User: Here are a BRCT domain-containing protein from Lactobacillus and a nanobody, each numbered sequentially along its chain.
Target: MRRKDILKNLSFCITGKTFEKTQAEMAEVVISYGGKVRQNVSPNTDYLIRGIQVAKNIKGGLSESEKRAIRYEVPVMKYEELLDEIKNDKGKRLRELAKMRRKSNI
Starting binder: EVQLVESGGGLVQAGGSLRLSCVASGIKLIKSMMAWYRQPPGNERDWVATIYRRRTLNADSVKGRFTVSRDNAKNTLYLQMNSLEPEDTATYYCWDYQRPIWGQGTLVTVSS

Folding the sequences together gives this model.
């Protein structure tokens, strides 16, 4: 499987950053595996990728992207979890879950 | 706040069946993408099955043996486990993809 096939046809948004990477750097990694990165979470977004978020309190701890992910029923994962799915599974589960979700939203 | 509480684990003989429950509070499971994971002793957490709306997806290792389902009135996720094998021994967790959040786990031990 080619590198650019792993996340092919998957749409991502990114919120936050990690200690090592900015949003732009995380987006570059997603694109290098064939994924699409969008600025805003929509019903067509397959995954929201979350960097490290330091919540001030439970009620006020969610970013606008995270609130949209809840509203549009978009799965959320940490950047490190995305990397694990790529490394250990070549993104197979991510593609299968996205397909299942798309069929359910019709 | 959001909580997930698993139950129904225990000791069962190989070939047996067990049903796990995950009761959710603070969220509506009908609007959530939910999964079961398991962690065998001394190993990493492995994906078992996912449910979203009316569709499910199972890991190959449990296909045909495990069924994930949801009772919306009770806000409870289930994992029906049939034809259990010793390799199914693990702590089982439910997972909400959208928060995200784990439950506390319930231990399943399958004896040979």
């Amino acid at each position: 499987m080619r590198r650019k096939d792993i996340l092919k046809n998957l749409s991502f948004c990114i919120t936050g950053k990690t200690f090592e990477k900015t949003q732009a750097e995380m987006a570059e990694v997603v694109i290098s595996y064939g994924g699409k990165v969008r600025q805003n979470v929509s019903p067509n977004t397959d995954y929201l990728i979350r960097g490290i978020q330091v919540a001030k309190n439970i009620k006020g701890g969610l970013s606008e992207s995270e609130k949209r992910a809840i509203r549009y029923e978009v799965p959320v994962m940490k950047y490190e979890e995305l990397l694990d799915e790529i490394k250990n599974d070549k993104g197979k589960r991510l593609r299968e879950l996205a397909k299942m979700r798309r069929k359910s939203n019709i | 706040e959001v909580q997930l509480v698993e139950s129904g684990g225990g000791l069962v003989q190989a070939g047996g069946s067990l049903r796990l429950s995950c009761v959710a509070s603070g969220i509506k499971l009908i609007k959530s993408m939910m999964a079961w994971y398991r962690q065998p002793p001394g190993n990493e957490r492995d994906w078992v099955a996912t449910i979203y709306r009316r569709r499910t997806l199972n890991a190959d290792s449990v296909k045909g043996r495990f069924t994930v389902s949801r009772d919306n009135a009770k806000n409870t996720l289930y994992l029906q486990m049939n034809s259990l094998e010793p390799e199914d021994t693990a702590t089982y967790y439910c997972w909400d993809y959208q928060r995200p959040i784990w439950g506390q786990g319930t231990l399943v031990t399958v004896s040979s």
How does the binder sit?

Reply: All structures and binding outcomes here come from computation, not experiment. The binder's CDR2 lies against target E73 and the helix spanning E96 to N105. CDR3 runs past target I70, P75 and R50, making a backbone hydrogen bond with V76. M33 in CDR1 contacts target P75 and R101, while framework W47 and D60 meet target R93 and K92.

User: Binder Q98, in CDR3, rests against target E73. Is Q98→K tolerated without loss of affinity?

Reply: Yes, and predicted affinity even improves, making this the best design so far. K98 forms a salt bridge with E73 and reaches target I70, while binder Y52 and R53 give up their polar bonds to E73. The added packing and charge pairing may both help.

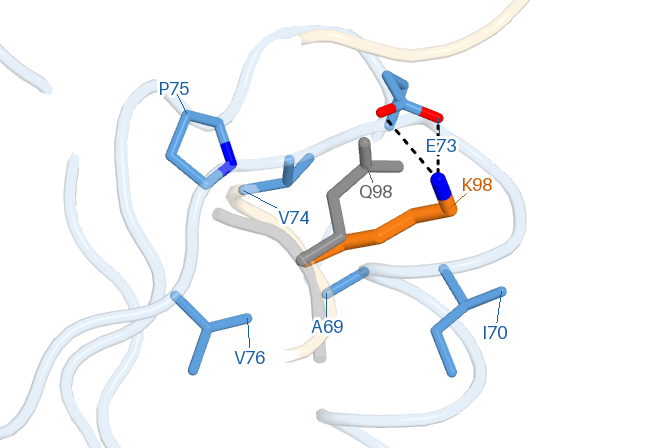
Q98→K beside target I70 and E73, with the old side chain gray, the new one orange and target residues blue. Each close-up shows one of several predicted models, with close polar atoms joined by dashes; some don't hold up in repeat predictions, and the text doesn't count them.

User: Binder D96, in CDR3, now sits near the like-charged target E73. How does D96→E change affinity?

Reply: Predicted affinity falls sharply, and the model finds no reliable binding mode. The longer side chain may push its negative charge closer to E73.

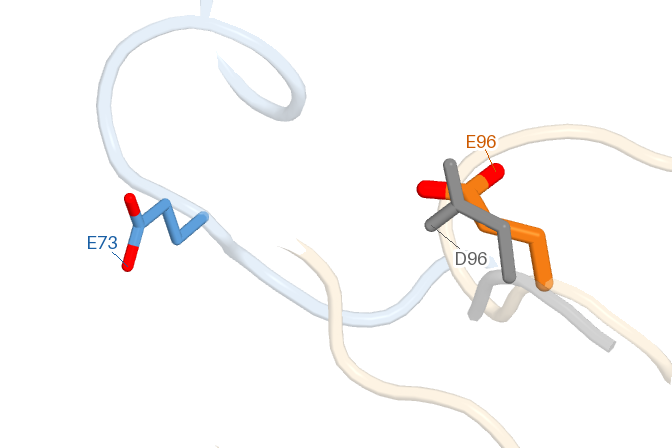
D96→E with target E73.

User: Binder Y97, in CDR3, contacts target P75 and L97 and bonds backbone to backbone with V76. True or false: Y97→E would boost affinity.

Reply: True, predicted affinity goes up, and the substitution is kept. E97 retains P75 and the backbone bond but loses L97. The contacts don't explain the gain, though an acid may suit the nearby target R93.

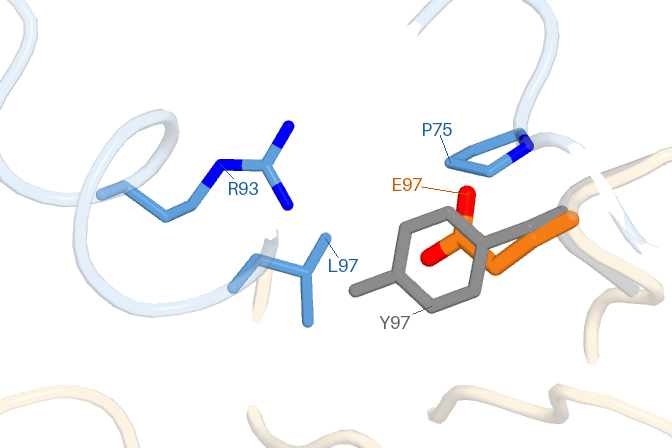
Y97→E with target P75, R93 and L97.

User: Binder Y52, in CDR2, touches target E73 and R101 and hydrogen-bonds to S104 and N105. How would Y52→H fare against the best design so far?

Reply: Likely far worse. H52 keeps R101 and S104 but loses E73 and N105, suggesting that the smaller ring spans this site poorly in this design.

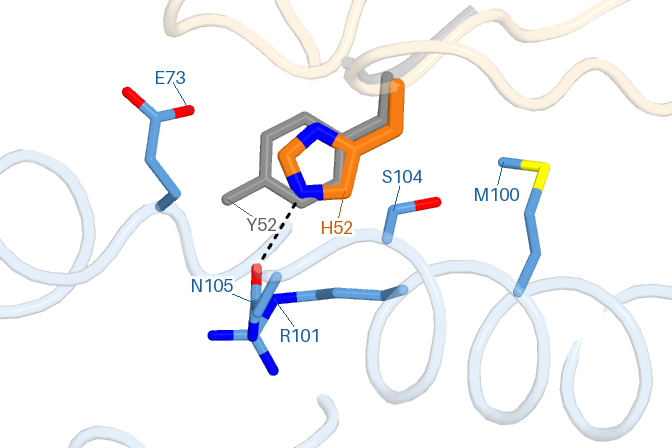
Y52→H with target E73, R101, S104 and N105.

User: Binder P100, in CDR3, lies against target R50. Is P100→R tolerated?

Reply: No, much of the predicted affinity is lost, and the binder's placement becomes uncertain. Another positive charge alongside binder K98 and R99 may be too much near target R50 and K78.

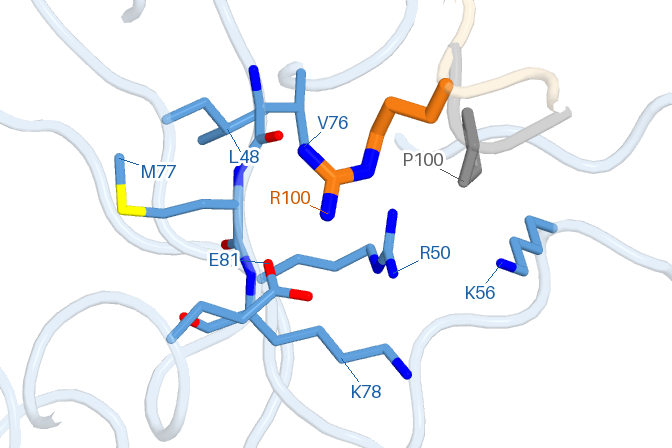
P100→R laid onto the earlier design's pose, with target R50, K78 and E81.

User: Binder R55, in CDR2, contacts target M100, K103 and S104. What does R55→A do to affinity?

Reply: Predicted affinity holds about steady, so R55 stays. A55 touches only M100, and binder R53 gains a hydrogen bond to the backbone of target S104. The long side chain appears dispensable.

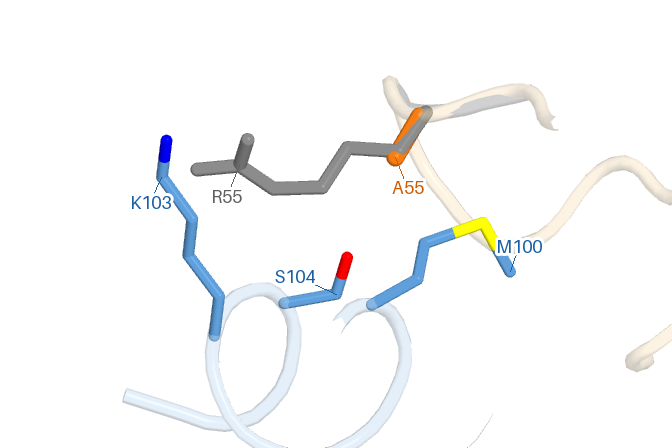
R55→A with target M100, K103 and S104.

User: Binder K31, in CDR1, grazes target E73, and binder P100 meets target R50. True or false: K31→R + P100→Q would boost affinity.

Reply: False; predicted affinity drops steeply. R31 finds no lasting contact, and Q100 only brushes target V76. Binder M33 loses target E73 and P75, and binder Y52 loses E73. The interface seems to loosen, but neither substitution can be singled out.

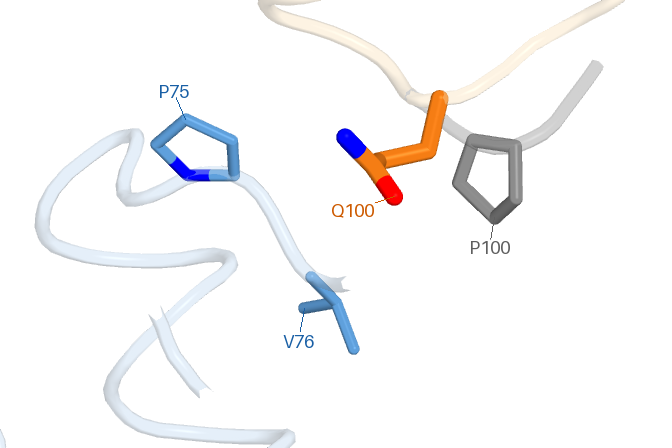
P100→Q with target P75 and V76, the old binder laid onto the new pose.

User: Binder R53, in CDR2, leans on target S104. How would a design with R53→G compare?

Reply: It is predicted to be much worse, with no dependable pose. Glycine removes the side chain that meets S104 and may make the loop too flexible.

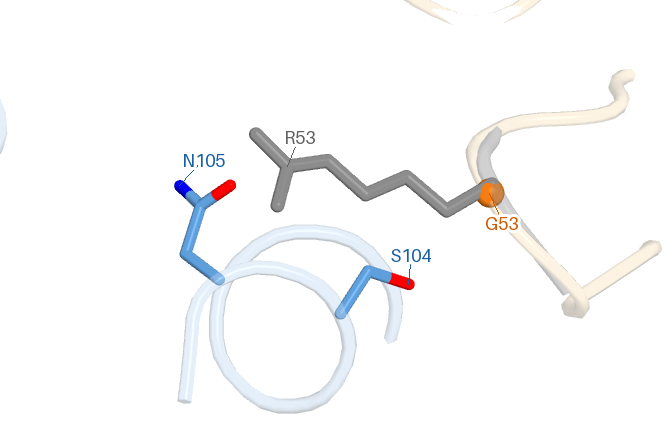
R53→G laid onto the earlier design's pose, with target S104 and N105.

User: Binder S32, in CDR1, makes only glancing contact with target E73. Is S32→R tolerated?

Reply: No, predicted affinity suffers badly, and the model cannot place the binder with confidence. Although the charges are complementary, arginine may be too bulky here.

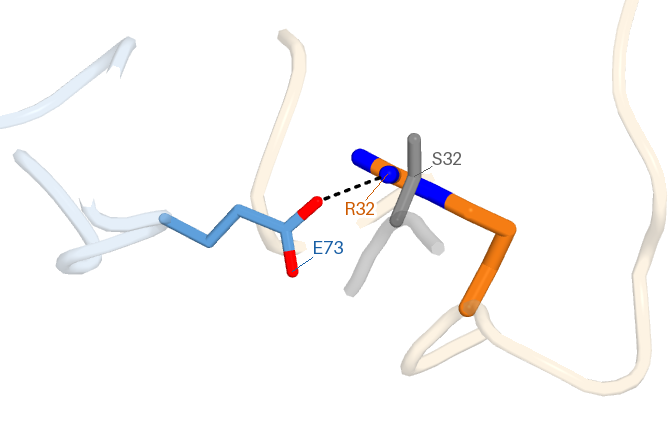
S32→R with target E73.

User: Binder T50, in CDR2, sits against target L97. Describe the change in affinity from T50→V.

Reply: Predicted affinity falls a long way, leaving no trustworthy pose. The contacts don't explain this, since valine should suit a leucine neighbor. Threonine's hydroxyl may support the binder's own structure.

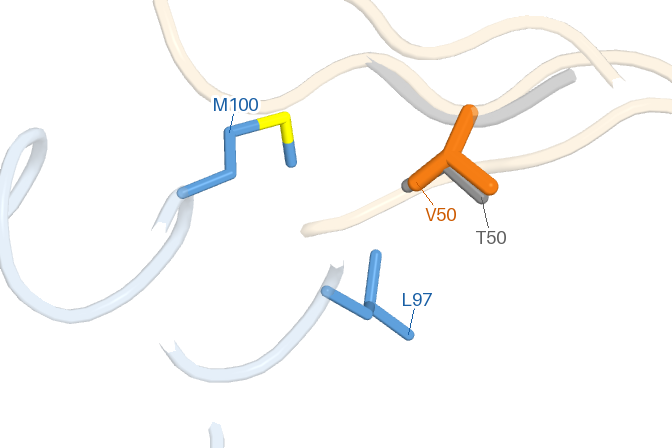
T50→V laid onto the earlier design's pose, with target L97 and M100.

User: Binder Y52 still spans target E73, R101, S104 and N105. True or false: Y52→P would boost affinity.

Reply: False; predicted affinity goes far down, and no clear binding mode emerges. Proline lacks the aromatic ring and side-chain hydrogen bonding, and probably distorts CDR2.

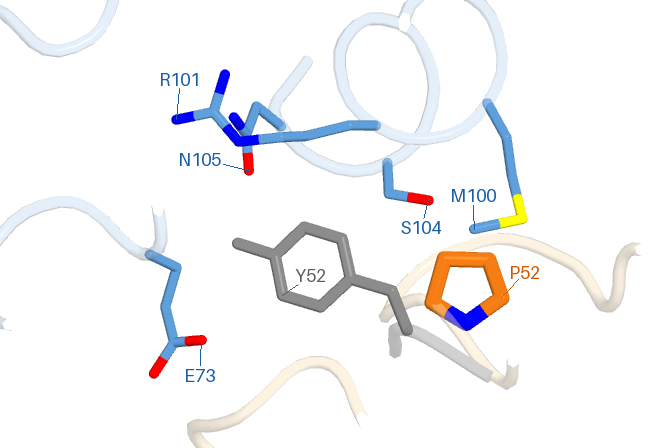
Y52→P laid onto the earlier design's pose, with target E73, R101, S104 and N105.

User: Binder E97 touches target P75 and bonds to the V76 backbone. How would E97→F fare?

Reply: Likely far worse than the best design so far, with the pose unresolved. Tyrosine fits here in the starting design, so size alone is an unlikely cause. The site may need a polar tip.

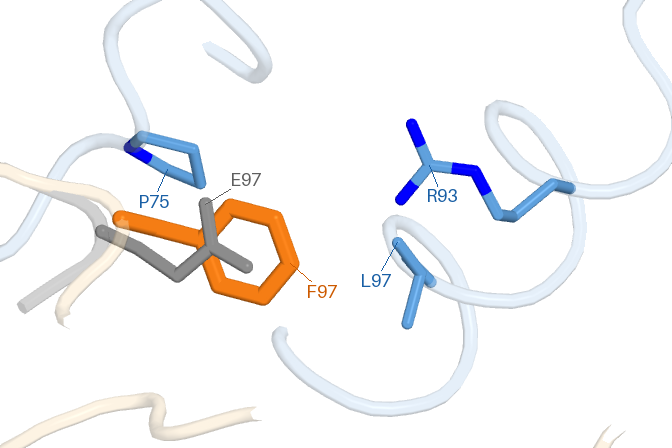
E97→F with target P75, R93 and L97.

User: Binder K98 contacts target I70 and pairs with E73, while binder P100 meets target R50. Is K98→I + P100→R tolerated?

Reply: Yes, predicted affinity improves, and both substitutions carry forward. I98 packs against I70 and E73, and binder Y52 and R53 regain their polar bonds to E73. R100 hydrogen-bonds to the backbone of target V76 and forms a salt bridge with E81, despite the like-charged R50 and K78 nearby. Since P100→R alone fares badly, it seems to depend on K98→I, perhaps because the pair leaves the loop's net charge unchanged.

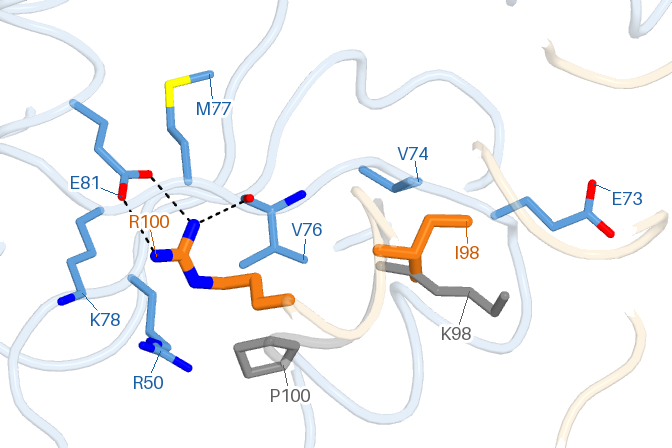
K98→I + P100→R with target R50, E73, V76, K78 and E81.

User: Binder R53 now pairs with target E73 as well as touching S104. How does R53→W change affinity?

Reply: Predicted affinity is roughly unchanged, so R53 stays. W53 keeps S104 but loses the salt bridge. Taken with the glycine result, this suggests that a substantial side chain matters more than its charge.

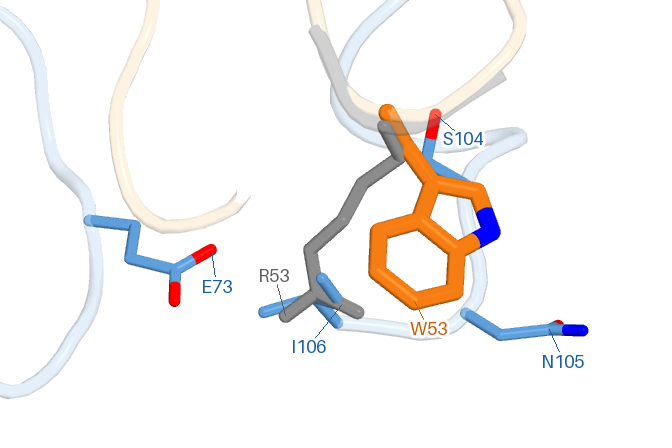
R53→W with target E73, S104 and N105.

User: Binder Y52 hydrogen-bonds to target E73 and N105 and touches R101 and S104; binder R55 contacts target M100, K103 and S104. True or false: Y52→H + R55→N would boost affinity.

Reply: False; predicted affinity stays about level, and neither is kept. H52 hydrogen-bonds to E73 and S104, while N55 touches M100 and also bonds to S104. Histidine may be acceptable now because of N55, the altered CDR3, or both.

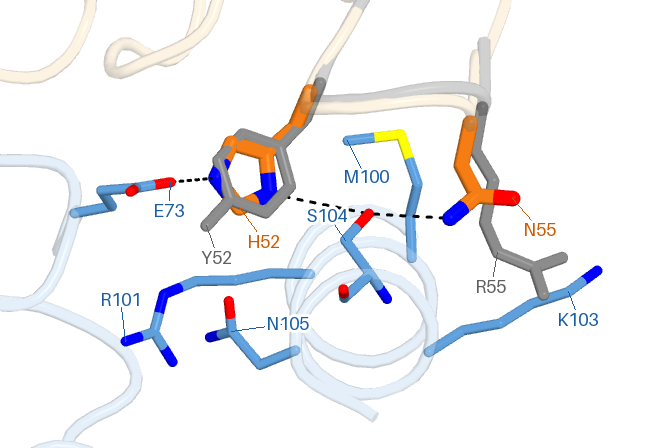
Y52→H + R55→N with target E73, M100 and S104.

User: Binder R100 bonds to target V76 and E81, close to R50 and K78. How would R100→E fare?

Reply: Likely on par with the best design so far, which stands. E100 still touches V76 and forms a salt bridge with R50, but sits near the like-charged E81. This mixed patch seems to offer either charge both a partner and a penalty.

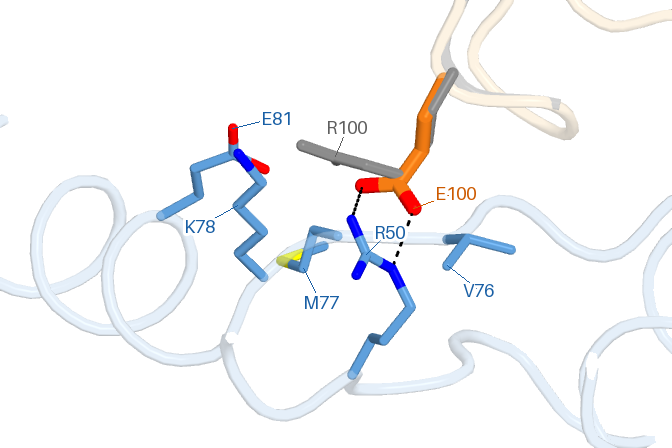
R100→E with target R50, V76, K78 and E81.

User: Which design is best overall?

Reply: The one carrying Y97→E + Q98→I + P100→R relative to the start. It is predicted to bind far better, with a confidently modelled interface in which binder E97 also forms a salt bridge with target R93.
Final binder: EVQLVESGGGLVQAGGSLRLSCVASGIKLIKSMMAWYRQPPGNERDWVATIYRRRTLNADSVKGRFTVSRDNAKNTLYLQMNSLEPEDTATYYCWDEIRRIWGQGTLVTVSS

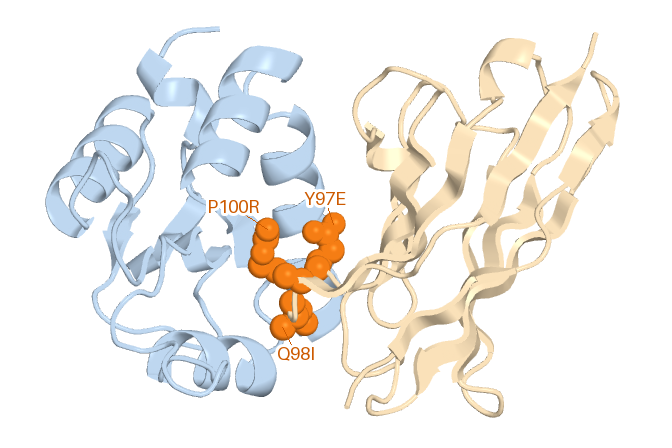
The final complex, with the target pale blue, the binder pale orange and side chains that differ from the start as orange spheres.

User: What does this target want from a binder?

Reply: The predictions favor a CDR3 that bonds to the backbone of target V76, with glutamate at binder position 97 near target R93. They favor isoleucine at 98 against target I70, combined with either arginine or glutamate at 100 facing target R50 and E81.

In CDR2, they favor threonine at 50 against target L97, a hydrogen-bonding ring at 52 (most reliably tyrosine) and a large side chain at 53 against target S104. Position 55 is permissive. Binder M33, W47, L57 and D60 complete the interface, though their importance is untested.

The predictions disfavor enlarging binder S32 to arginine or D96 to glutamate, as well as valine at 50, proline at 52, glycine at 53, phenylalanine at 97, and arginine at 100 while 98 is lysine.